# Fitting a minibinder to the strands of biotin carboxyl carrier protein

A surface built from strands and loops poses a mixed chemical problem: greasy side chains lie among charges and backbone groups, and covering a polar group costs it its water. Here that surface belonged to the biotin carboxyl carrier protein of bacterial acetyl-CoA carboxylase. Every structure and outcome below reflects a prediction model's view of the interface, not a laboratory measurement.

Target: MGTFYRASAPGEKPLVEVGQKVKPADVVCVIESMKIFTELRSDQGGTVIKILADDEEAVMKNQELIEIDID

Starting binder: GIKNLPDDPKKLLKKALKYFLDNVKKKGKSRAKAKKESTKIFQKNIIASPIPKGGNIVLDASKVLDFMKALAEFLKLVDENPVGELEKIAANQ

The 93-residue starting binder, which served as the first lead, paired its second strand with the target's strand around I66 and I68 and laid its third helix across target I31, I36 and T38. Each mutant was made from the current lead, and all mutations were in the binder.

## K to H at position 3, S to E at position 62

Binder K3 grazed target D43, while S62, on the third helix, hydrogen-bonded to target N62. By the model's reckoning, this mutant bound about as well as the current lead, which was retained. H3 made no lasting contact. E62 shifted to target K61, with packing and a backbone hydrogen bond that may have offset the loss.

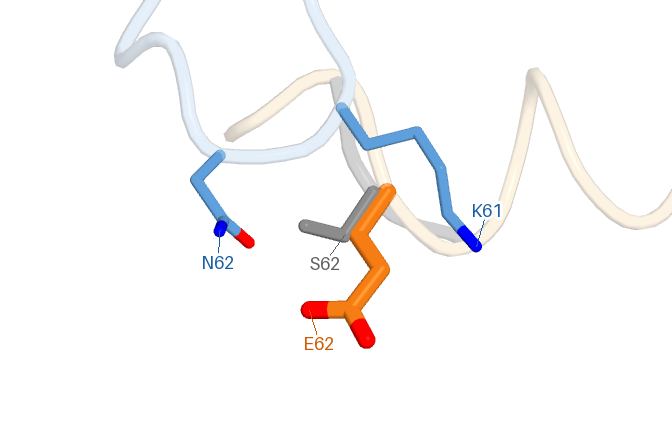
S to E at position 62 beside target K61 and N62, with the old side chain gray, the new one orange and target residues blue. In every panel, a dashed line is a polar contact in that particular model; the text counts only contacts that most of the models share.

## A to N at position 61, L to V at position 71

On the third helix, A61 touched target L65 and bonded to the backbone of target Q63; L71 rested on target I36. The mutations weakened predicted binding and were dropped. V71 still reached I36. N61 gained a bond to target M60's backbone, but its packing and binder S62's hydrogen bonds disappeared, suggesting a poor trade.

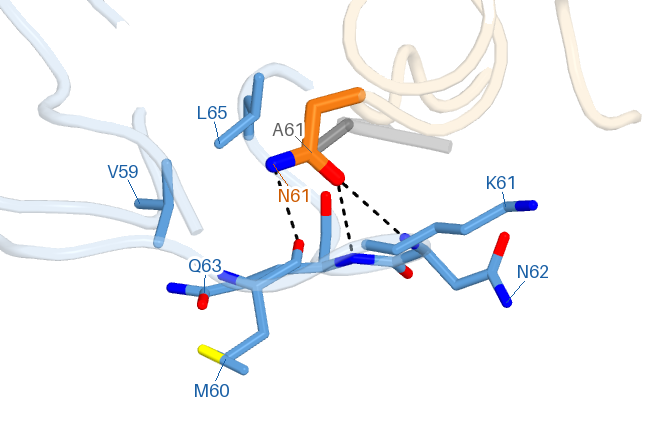
A to N at position 61, with target M60, Q63 and L65.

## I to M at position 46, M to Q at position 68

Loop residue I46 touched target T38, and helical M68 lay against target I31, E32, S33, I36 and T38. In silico, affinity improved, and this mutant became the current lead. M46 kept the T38 contact, while Q68 hydrogen-bonded to T38 and the backbones of I31 and I36. An amide plausibly satisfied polar groups that methionine merely covered, though neither mutation was tested alone.

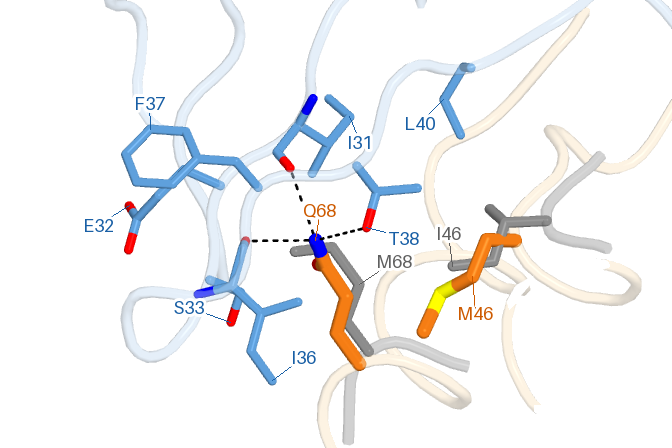
M to Q at position 68 and I to M at position 46, around target I31, I36 and T38.

## A to K at position 32, S to I at position 38, P to K at position 52

Neither A32 and S38, on the binder's second helix, nor P52, on its first strand, held any target contact. The model reckoned this mutant a stronger binder, and it took over as lead. The replacements made no steady contact either, but binder Q43 now engaged target F37 and T38. Perhaps the second helix had settled differently.

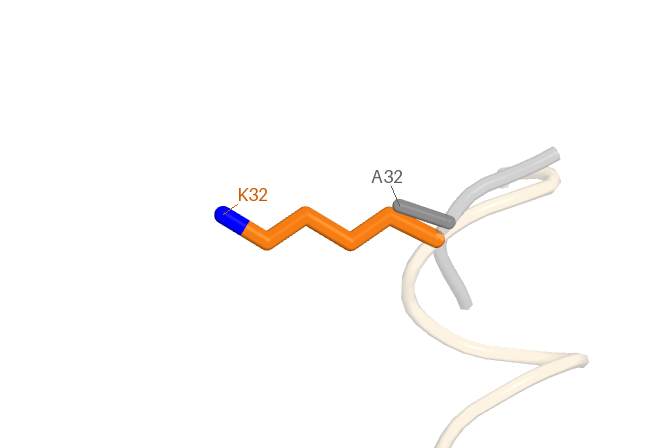
A to K at position 32, with no target residue near enough to draw.

## T to I at position 39, F to K at position 67

Binder T39 had no regular partner; F67, on the third helix, leaned on target T38. The pair sharply weakened predicted binding and was discarded. Neither new residue engaged the target, and binder Q43 also let go of T38. Replacing an aromatic ring with a charge may have loosened this patch.

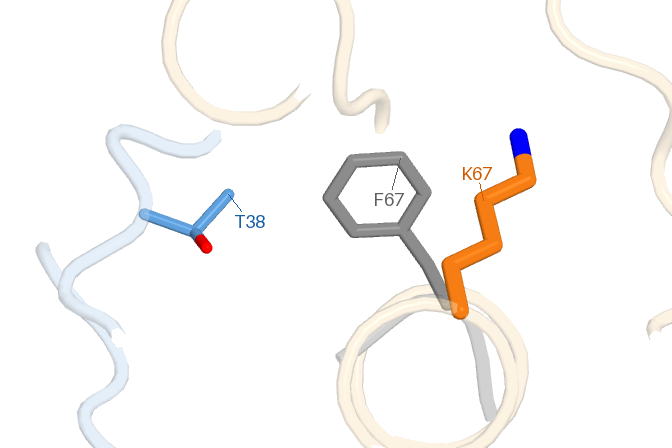
F to K at position 67, near target T38.

## L to F at position 5, D to L at position 66

Binder L5 lay outside the interface, whereas D66, on the third helix, formed a salt bridge with target K61. Computed affinity declined, so the lead stood. Neither replacement touched the target steadily. The salt bridge was gone, but its share in the decline could not be separated from that of F5.

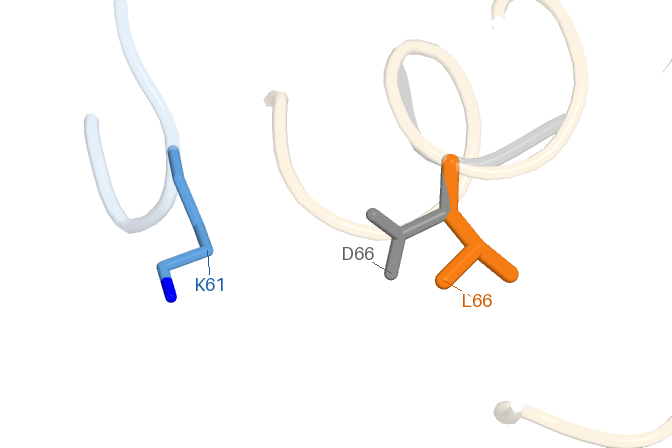
D to L at position 66, beside target K61.

## G to R at position 55, K to M at position 69, L to M at position 71

Loop residue G55 made a backbone hydrogen bond with target I70; helical K69 brushed target M34, and L71 rested on target I36. The model judged this mutant roughly as good a binder as the current lead, which stayed. All three replacements only skimmed the target, suggesting some tolerance at these edges.

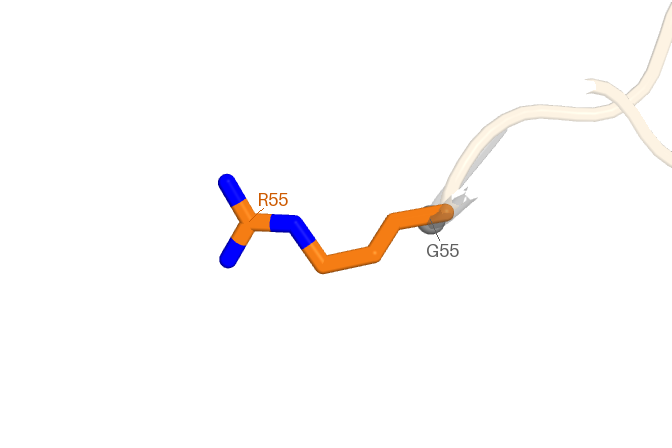
G to R at position 55, with no target residue close enough to show.

## K to D at position 18, D to L at position 66

K18, on the binder's first helix, had no target partner, and D66 paired with target K61. These mutations weakened modelled binding and were not kept. Neither new residue made contact, and binder A48 lost its backbone bond to target R41. The charge reversal at 18 might have acted through the binder's fold.

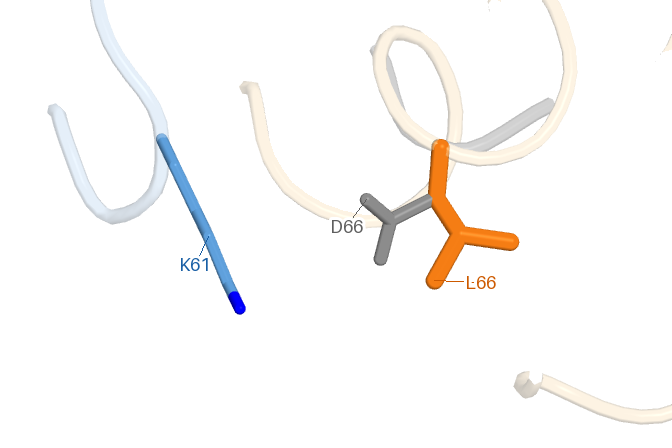
D to L at position 66, near target K61.

## L to F at position 59, L to V at position 75

L59, on the pairing strand, touched target S42 and bonded to the backbones of target L65 and I66; helical L75 just reached target I36. In silico, affinity fell steeply, leaving the lead in place. F59 kept those contacts and added target I68, while V75 lost touch. These small changes did not explain so large a drop.

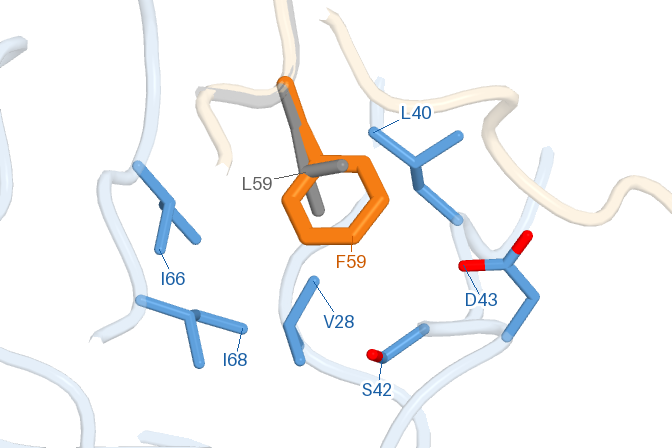
L to F at position 59, among target L40, S42, I66 and I68.

## A to F at position 16, D to L at position 66

A16, on the first helix, made no target contact, while D66 still held target K61. By the model's reckoning, this mutant bound more strongly, and it became the current lead. Neither replacement engaged the target, but binder F42 settled onto target I36 and T38. Since L66 had also appeared in weaker mutants, F16 was the likelier contributor, perhaps through internal packing. The salt bridge was evidently dispensable here.

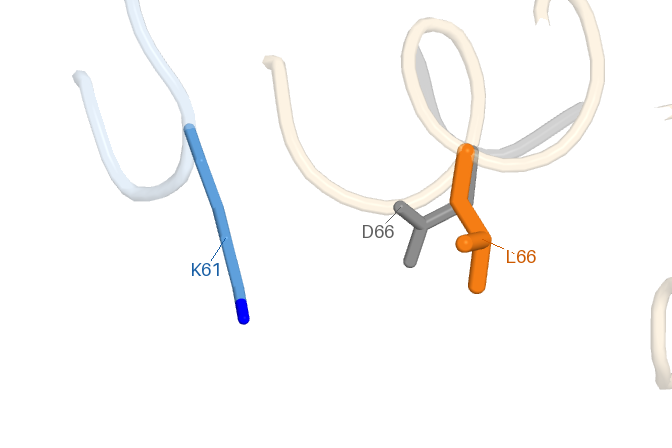
D to L at position 66, with target K61.

## M to I at position 46, Q to M at position 68

M46 touched target T38 and bonded to target R41's backbone; Q68 hydrogen-bonded to target I31, I36 and T38. Restoring the starting residues greatly weakened predicted binding, and the lead was kept. I46 preserved its contacts, whereas M68 offered packing without hydrogen bonds. That pointed toward the glutamine, although both positions had again changed together.

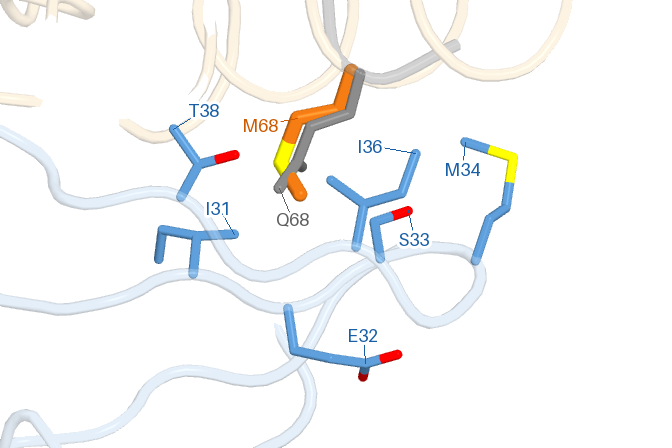
Q to M at position 68, against target I31, I36 and T38.

## L to F at position 59, V to I at position 64

Binder L59 lay against target S42 within the strand pairing, and V64, on the third helix, covered target I31, T38 and L40. Computed affinity was on par with the current lead, which remained. F59 again reached target I68, and I64 kept valine's partners. Both sites apparently had room for a larger hydrophobe in this combination.

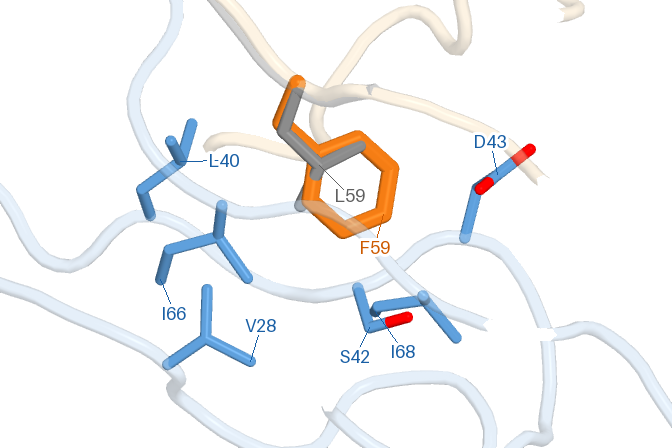
L to F at position 59, near target S42 and I68.

## A to Q at position 48, I to V at position 57, L to D at position 65

Loop residue A48 contacted target L40 and R41, strand residue I57 lay on target Q44, I68 and I70, and helical L65 touched target M60. The model rated this mutant a much weaker binder, and it was set aside. Q48 added a backbone bond to target D43, but V57 lost Q44 and D65 moved to target M1 and K61. Thinner packing and a partly buried carboxylate were plausible costs.

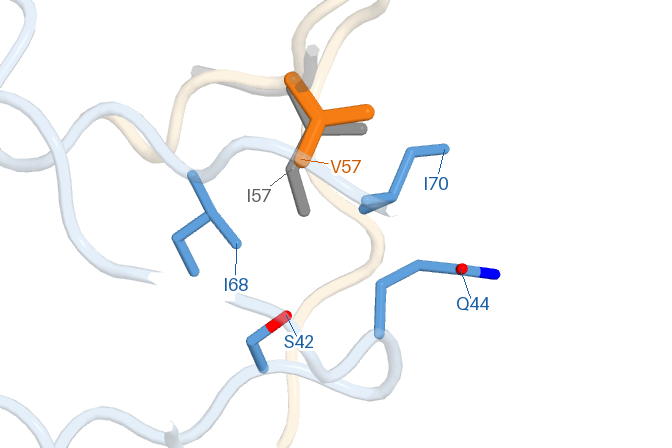
I to V at position 57, with target Q44, I68 and I70.

## L to A at position 65, Q to E at position 68

Binder L65 touched target M60, and Q68 bonded to target I31, I36 and T38. The mutations weakened predicted binding and were rejected. A65 shifted to target M1 and K61, while E68 abandoned glutamine's bonds for target S33 and M34. A carboxylate cannot donate hydrogen bonds to backbone carbonyls, which may explain that move.

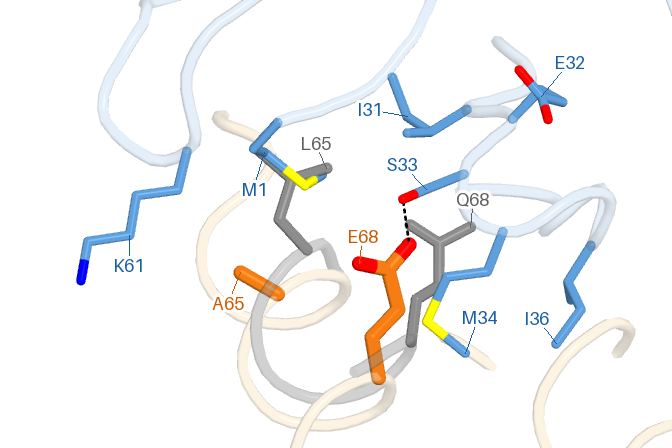
Q to E at position 68 and L to A at position 65, with target M1, S33, M34 and K61.

## K to Y at position 44, L to V at position 59

K44, on the second helix, formed a salt bridge with target E39 and a backbone bond to target R41; L59 touched target S42. In silico, affinity dropped far below that of the lead, which stayed. Y44 only grazed R41, and V59 kept the strand pairing but traded S42 for target L40. Either the lost charge pair or the shorter strand residue could have been responsible.

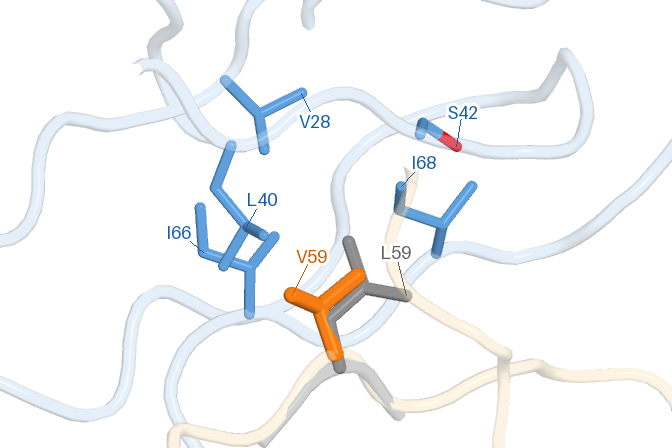
L to V at position 59, near target L40 and S42.

## K to E at position 52, L to A at position 71

Binder K52 had no steady partner, and L71 rested on target I36. The model reckoned this mutant far weaker at binding, so it was not pursued. E52 remained out of contact, A71 scarcely reached I36, and binder F42 left target I36 and T38. Alanine was probably too small to support that cluster, though the charge reversal may have contributed.

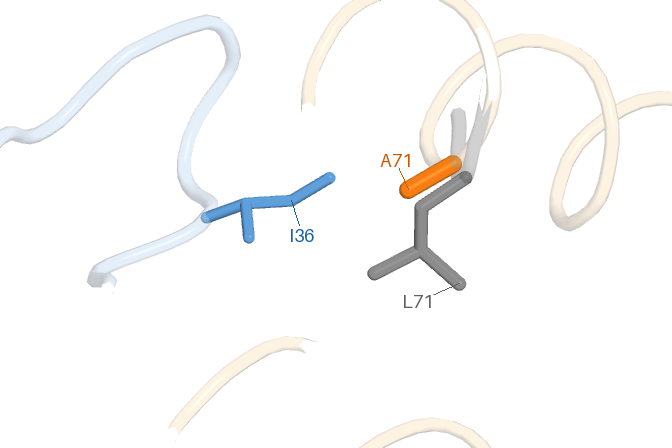
L to A at position 71, beside target I36.

## Q to K at position 43, N to H at position 56, V to I at position 64

Binder Q43 bonded to the backbones of target F37 and E39, strand residue N56 lay along target E67 to D69, and V64 covered target I31, T38 and L40. Together the mutations severely weakened modelled binding and were discarded. K43 lost the F37 hydrogen bond, and H56 exchanged target I68 for I49. I64 kept its contacts and had been tolerated earlier, casting suspicion on the other two.

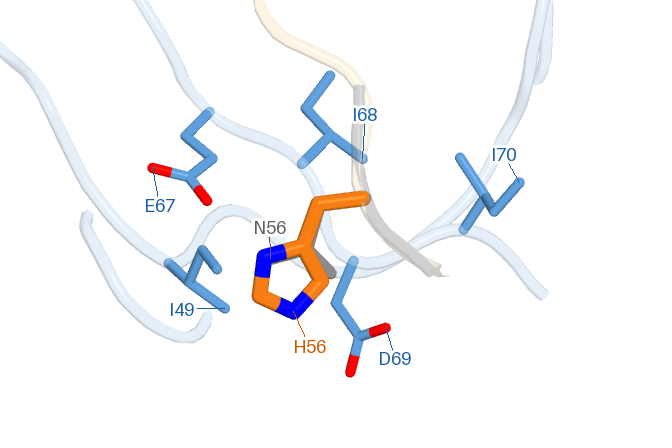
N to H at position 56, with target I49, E67, I68 and D69.

## M to E at position 46, I to S at position 47, L to V at position 59

In the binder's loop, M46 contacted target T38 and R41, and I47 touched target D43; on the strand, L59 met target S42. Computed affinity declined steeply, and the lead was unchanged. E46 disengaged, S47 only brushed D43, and V59 again turned to target L40. Making the loop polar may have peeled it away.

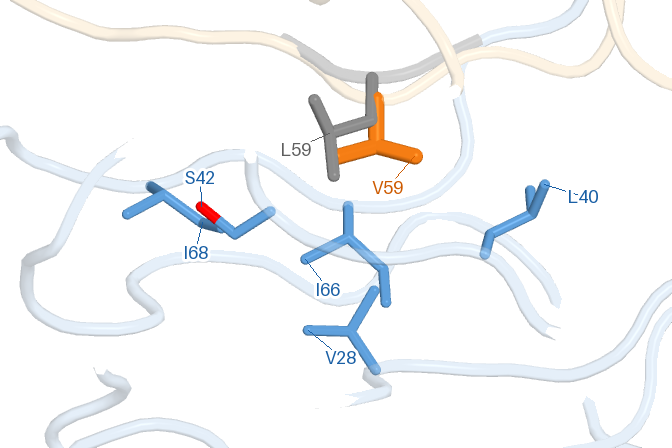
L to V at position 59, among target L40, S42 and I66.

## L to I at position 59, A to R at position 61, L to M at position 71

Binder L59 touched target S42, A61 contacted target Q63 and L65, and L71 lay on target I36. By the model's reckoning, this mutant bound much more weakly, and it was dropped. I59 added target L40, and M71 kept I36. R61 bonded to the backbones of target M1, V59 and M60 but gave up alanine's contacts, so its bulk may have displaced the start of the helix.

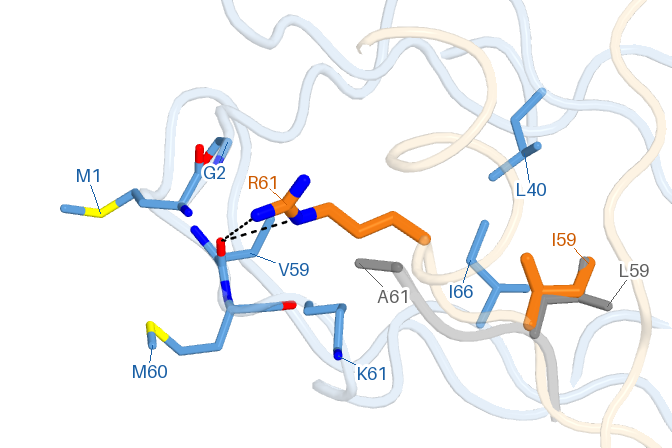
L to I at position 59 and A to R at position 61, with target M1, L40, V59 and M60.

## What this target wants from a binder

The best design came from adding F16 and L66 to a lead already carrying K32, I38, M46, K52 and Q68. Its interface was confidently modelled, and its predicted binding far exceeded that of the start.

Final binder: GIKNLPDDPKKLLKKFLKYFLDNVKKKGKSRKKAKKEITKIFQKNMIASPIKKGGNIVLDASKVLLFQKALAEFLKLVDENPVGELEKIAANQ

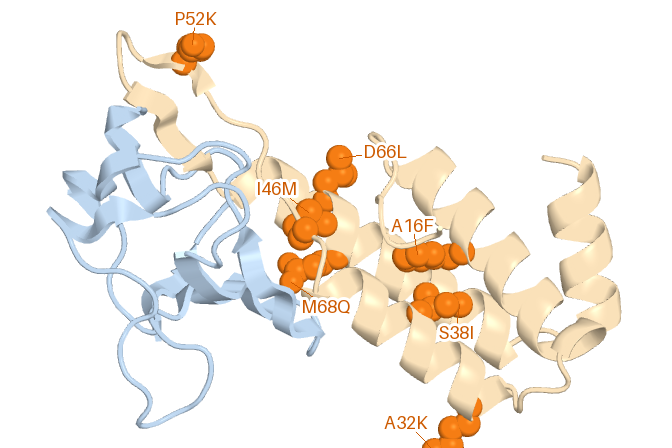
The final complex, with the target pale blue, the binder pale orange and side chains differing from the start as orange spheres.

The predictions favored backbone pairing with target L65, I66 and I68, carried by isoleucine at binder position 57 and leucine at 59, where phenylalanine was tolerated once. On the third helix they favored a small residue at 61, hydrophobes at 64, 65, 67 and 71 and, most clearly, glutamine at 68, bonding to target I31, I36 and T38. Alongside, the preferred arrangement placed binder F42 on target I36 and T38, Q43 on the backbone of target F37, K44 opposite target E39, and a nonpolar loop at 46 to 48.

Predicted binding suffered in mutants with larger residues at 61, beta-branched residues at 59, smaller ones at 71, charges at 46, 65, 67 or 68, or no lysine at 44. Because mutations always came in groups, these remained cautions rather than isolated effects. The predictions also rewarded changes outside the interface, which suggested that how the binder held its helices mattered alongside what they touched.